Tuning a nanobody against a STAS domain

The starting design is a 122-residue nanobody that sits against a STAS domain-containing protein from Alphaproteobacteria, using its three CDR loops and part of its framework. Nothing here is measured: all structures and binding outcomes are computed.

Target sequence: MTDAIELPSVLDLVAAPGLLENFLQRRGHDLILDAGQVQRVGGQCLQVLLAAHAAWAADGHNLLLQNPSEPFIDMLALMGLSPDELTHHVSAKNGETEQ

Starting nanobody, numbered sequentially rather than by an antibody scheme: QVQLQESGGGLVQPGGSLRLSCAASGFTFSDDLMYWVRQAPEKGLEWVSTINWGGSFTYYKDSVKGRFTVSRDNAKNTLYLQMNSLKPEDAAQYYCARMHEDPDTGSESYYRGQGTQVTVSS

The predicted pose of the binder on its target:
């Protein structure tokens, strides 16, 4: 089952518990994050995103990121991170086609 | 005033080890997430590691996982990076960094020290 979260515009320490709960409720399933509306990312929410990456990688499920906004990208860049470092792709074979 | 001062850099041979320290003052060190980032000449900033308040969760860039260990001593207000099995690719200016969130306003501020140079001779 694939699920989706639209990340809120402000990912600050007030938002961190709710973000964590959203991830916990969806653990064990493929998940898509939409970061198109994000205007700010704080350190607490960044840790939650890093923890989610680690959890999804350990579970072997896709954690994908769509539409990263410029503020989202810019805040990650302050720490030398790219949006791709927050994702996990369970794909063994790019370019393999159905016969 | 927030101050972050890195030390412990130097010249090592490939396969060698260094331990970096970051002395923190001017804020409540135990309340904050701490980061190690690095920058090689003519290159962009690269995230290396993150550690939570109590040190119970650590995160690493894939290329350093298993070789680097981040830790903190909250009683000494000091962040550490143990770097083992150093490679020429690890040569960079290493910075400790802090991102602070004000719990009352939600404002974020980012602080980075002046850095310490790690050179790996081939």

The binder's CDR3 meets target L13, R40 and the start of a helix at G43 and Q44. CDR1 and CDR2 follow that helix toward target L50 and A51, while binder Y35, V37, W47, M99 and Y110 gather around target L78 to L81. Each candidate is made from the current lead, initially this design.

Do Y35H in CDR1 and E101R in CDR3 make this binder stickier?

Prediction: No, far less sticky. Binder Y35 rests against target L46 and M79, and binder E101 hydrogen-bonds to the target backbone at L13, G43 and Q44. The candidate cannot be placed reliably, and the two substitutions' effects cannot be separated.

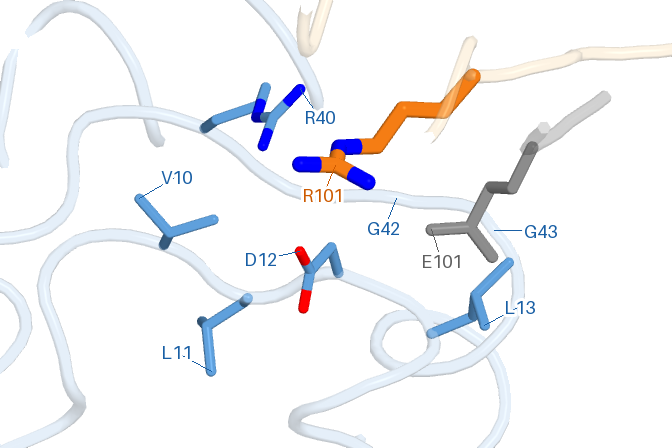
E101R overlaid on the earlier pose near target L13, G42 and G43, with the old side chain gray, the new one orange and target residues blue. In every panel, a dashed line is a polar contact in that particular model; the text follows the consensus of the predictions, so the two can differ.

Suppose M99T is introduced into CDR3. What happens to binding?

Prediction: Probably little change. Methionine lies against target G42, G43 and M79, whereas the shorter threonine only grazes the last two. That packing appears dispensable.

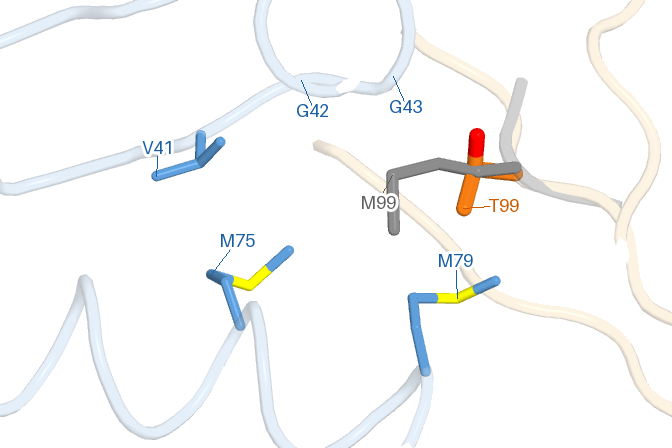
M99T beside target G42, G43 and M79.

Would a candidate with D102G and G106N, both in CDR3, be preferred over the current lead?

Prediction: No; neither is expected to bind better. Position 102 has no lasting target contact in either form. Binder N106 gives up glycine's backbone hydrogen bond to target R40, apparently at little cost.

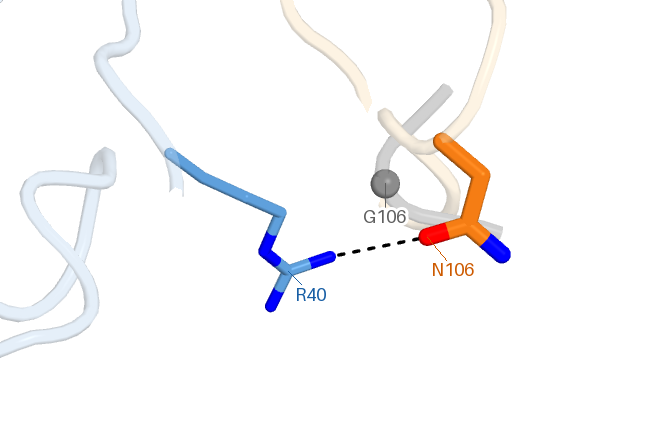
G106N near target R40, with the old binder overlaid on the new pose.

Is E108Y in CDR3 likely to make the binder stickier?

Prediction: No, likely unchanged. The salt bridge to target R40 disappears, and tyrosine settles against target M75 and L78 instead. New hydrophobic contact may offset the lost charge pair.

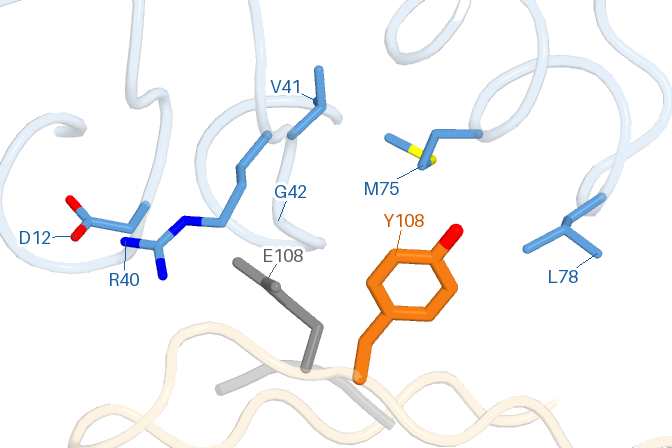
E108Y among target R40, G42, M75 and L78.

True or false: would G106D with S107N in CDR3 boost predicted affinity?

Prediction: False; it stays level. Binder D106 keeps the backbone hydrogen bond to target R40, which binder S107 only brushes. Asparagine makes no stable contact, so little changes.

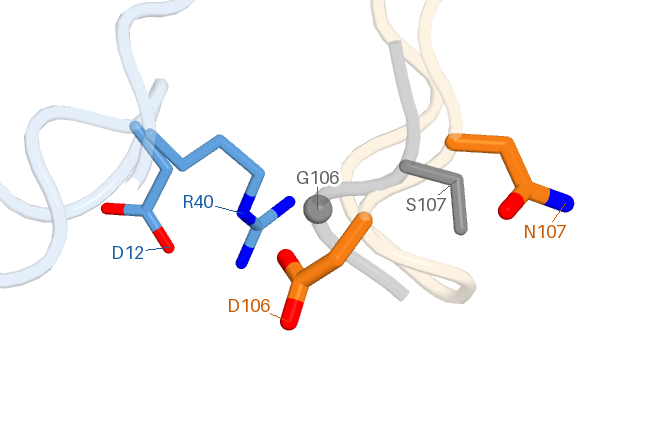
G106D and S107N near target D12 and R40.

Does E101K alone make this binder stickier?

Prediction: No, far less sticky, and no dependable pose emerges. The original glutamate reaches the first turn of the target helix at G43 and Q44. Such turns expose backbone NH groups that welcome a negative charge, so a positive lysine is probably a poor match.

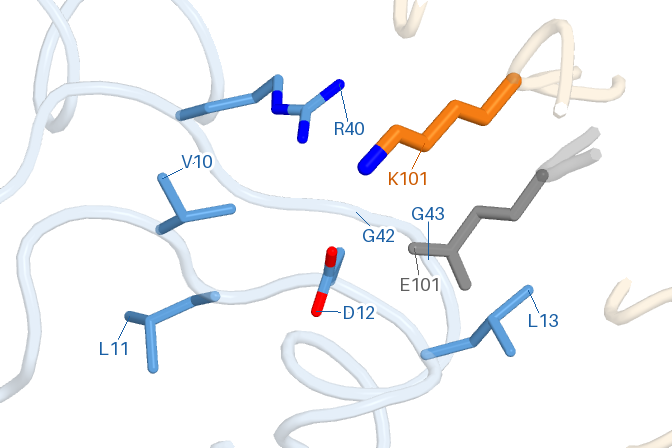
E101K overlaid on the earlier pose near target L13, G42 and G43.

Suppose CDR3 receives S107T. How does binding respond?

Prediction: Probably hardly at all. Serine skims target R40, and threonine finds no regular partner. A few packing contacts fade elsewhere, but this position seems peripheral.

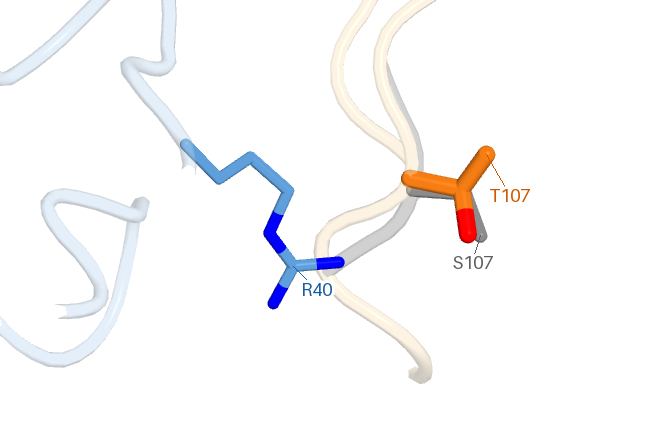
S107T near target R40.

Would E101D be preferred over the current lead?

Prediction: Yes, it is expected to bind better. Aspartate drops the hydrogen bond to target L13 but keeps those to the backbone of G43 and Q44. Being shorter and less flexible, it may hold the same charge more steadily at the helix tip. This candidate becomes the current lead.

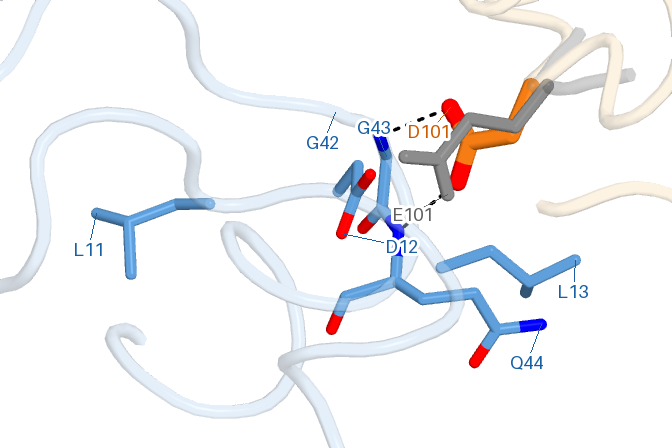
E101D beside target L13, G42, G43 and Q44.

Is Y110H in CDR3 likely to make the binder stickier?

Prediction: No, likely less sticky. In the current lead, tyrosine presses on target L78 and M79 and hydrogen-bonds to the L78 backbone. Histidine retains only the L78 packing, probably because its smaller ring lacks the reach.

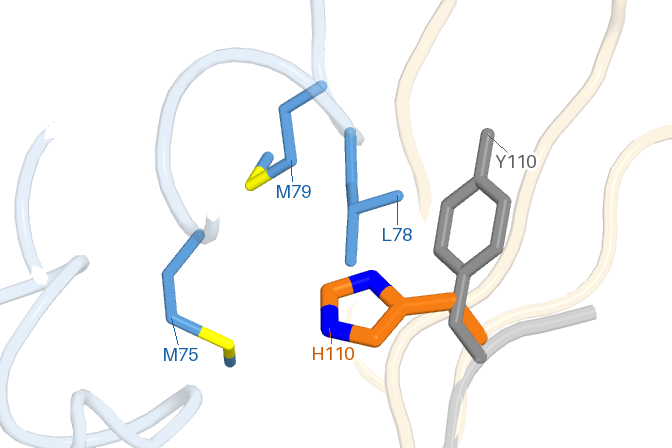
Y110H beside target M75, L78 and M79.

True or false: would Y59K in CDR2 with E108A in CDR3 raise predicted affinity?

Prediction: False; it falls sharply, leaving the pose uncertain. The pair removes both a ring covering target Q47, L50 and A51 and the salt bridge to target R40. Either loss, or both, could be responsible.

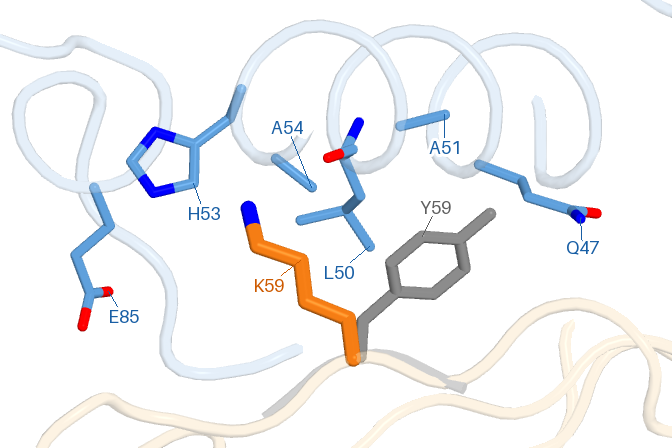
Y59K overlaid on the earlier pose near target Q47, L50 and A51.

Does Y110N make this binder stickier?

Prediction: No, less sticky. The small, polar asparagine scarcely reaches target L78, losing tyrosine's hydrogen bond there and its contact with target M79. As with histidine, reach seems to matter.

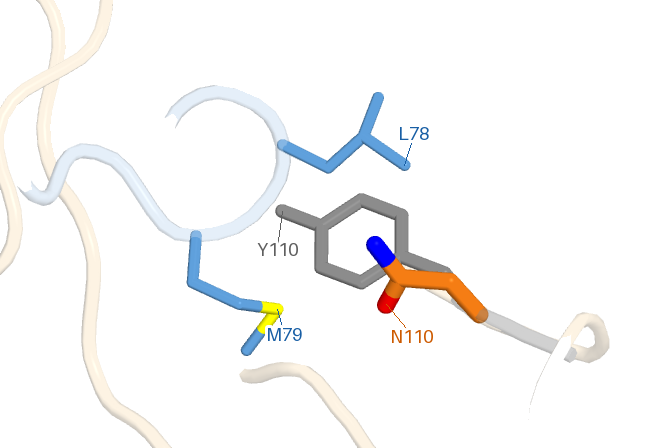
Y110N beside target L78 and M79.

Suppose D101Q is introduced. What happens to binding?

Prediction: It probably weakens greatly. Glutamine hydrogen-bonds to the backbone of target L13 instead of G43 and Q44, and binder E108 loses its salt bridge to target R40. Since glutamine resembles glutamate but is neutral, the result suggests that negative charge matters here.

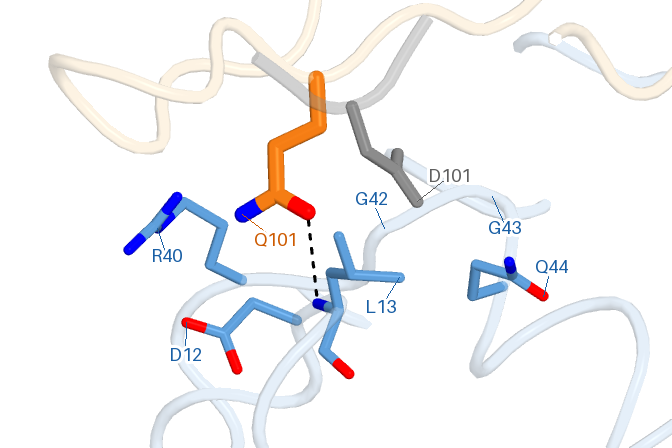
D101Q near target L13, R40, G43 and Q44.

Would a candidate with Y35F in CDR1 and F57D in CDR2 be preferred over the current lead?

Prediction: Yes, its computed binding is better. Binder F35 keeps tyrosine's contacts with target L46 and M79, and shedding the hydroxyl may suit that oily patch. Position 57 only grazes target Q47 before and after. The contacts do not reveal which substitution helps, and both pass into the current lead.

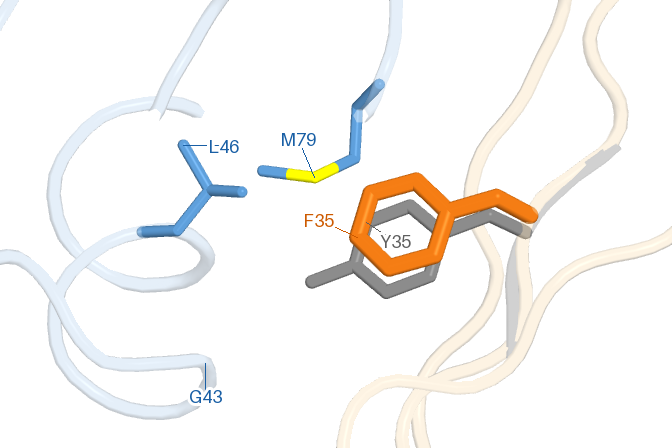
Y35F beside target G43, L46 and M79.

Is Y59M likely to make the binder stickier?

Prediction: No, likely less sticky. Methionine still meets target L50 and A51 but loses Q47. A flexible chain probably covers this helix face less well than a flat ring.

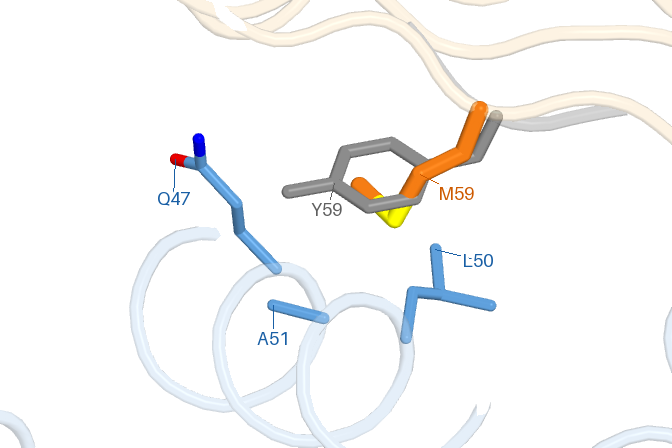
Y59M beside target Q47, L50 and A51.

True or false: would Y59W boost predicted affinity?

Prediction: False; it holds level. Tryptophan spans target Q47, L50 and A51 as tyrosine does, supporting a preference for an aromatic ring. The current lead keeps Y59.

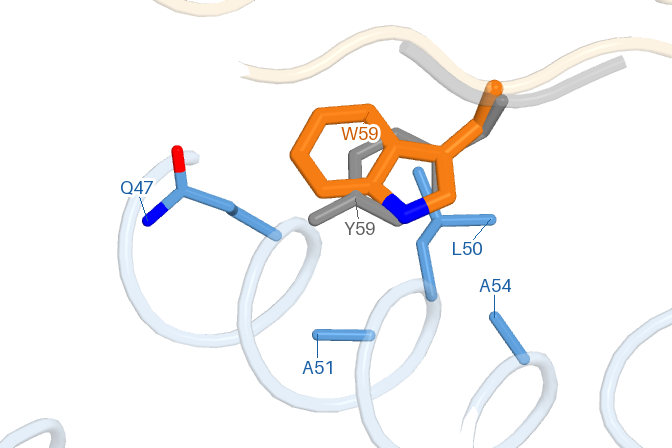
Y59W near target Q47, L50, A51 and A54.

Does W53A in CDR2 make this binder stickier?

Prediction: Yes, stickier. Tryptophan leans on target Q44 and Q47, while alanine has no persistent contact, so the contacts do not explain the gain. Perhaps the bulky ring fits awkwardly against those polar side chains. W53A joins the current lead.

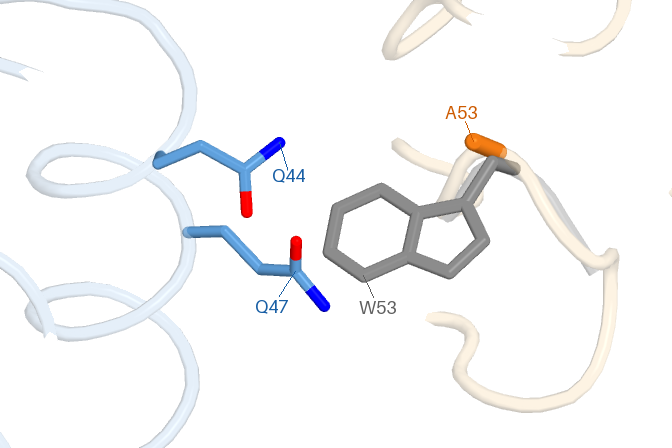
W53A near target Q44 and Q47.

Suppose Y110L is introduced. What becomes of binding?

Prediction: It probably weakens. Leucine preserves packing against target L78 and M79, but its side chain cannot hydrogen-bond to the L78 backbone. Hydrophobic contact alone seems insufficient to replace tyrosine.

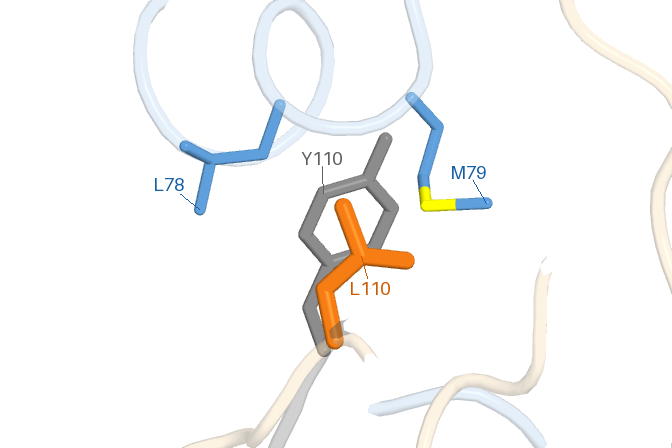
Y110L beside target L78 and M79.

Would F35W be preferred over the current lead?

Prediction: No; their modelled binding is about equal. The larger ring keeps target L46 and M79 and also reaches L50. The site appears to accept extra bulk without rewarding it, and binder F35 stays.

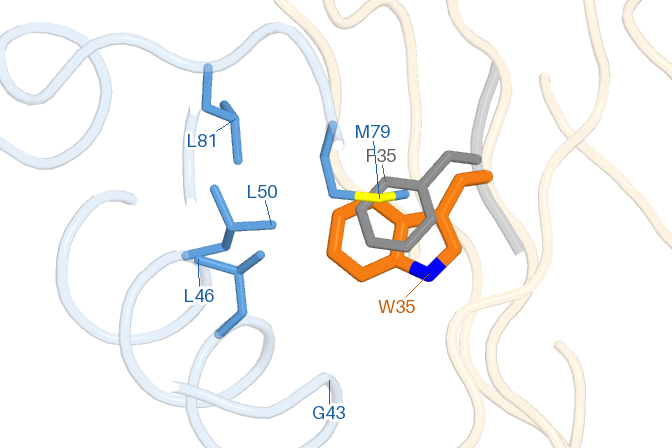
F35W among target L46, L50 and M79.

The best design in the series carries Y35F, W53A, F57D and E101D. It is predicted to bind far better than the start, with a confidently modelled interface.

Final sequence: QVQLQESGGGLVQPGGSLRLSCAASGFTFSDDLMFWVRQAPEKGLEWVSTINAGGSDTYYKDSVKGRFTVSRDNAKNTLYLQMNSLKPEDAAQYYCARMHDDPDTGSESYYRGQGTQVTVSS

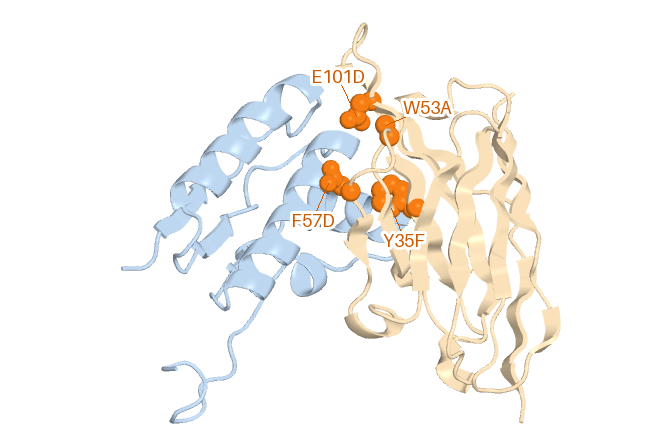
The whole final complex, with the target pale blue, the binder pale orange and side chains that differ from the start as orange spheres.

Against this target, the predictions favor an acidic side chain at binder position 101, preferably aspartate, facing the target backbone at G43 and Q44. They favor tyrosine at binder 110, which offers target L78 both packing and a hydrogen bond, and an aromatic ring at binder 59 across target Q47, L50 and A51. Phenylalanine or tryptophan at binder 35 suits target L46 and M79, although phenylalanine's gain is seen only together with F57D. Binder W47 against target G80 and L81, and binder K61 paired with target E85, also form part of the interface but are untested.

Binder positions 99, 102, 106 and 107 tolerate the substitutions tried, and 108 accepts tyrosine. The predictions prefer alanine to tryptophan at binder 53, and argue against a positive charge or neutral amide at 101, a smaller side chain at 110 and loss of the ring at 59.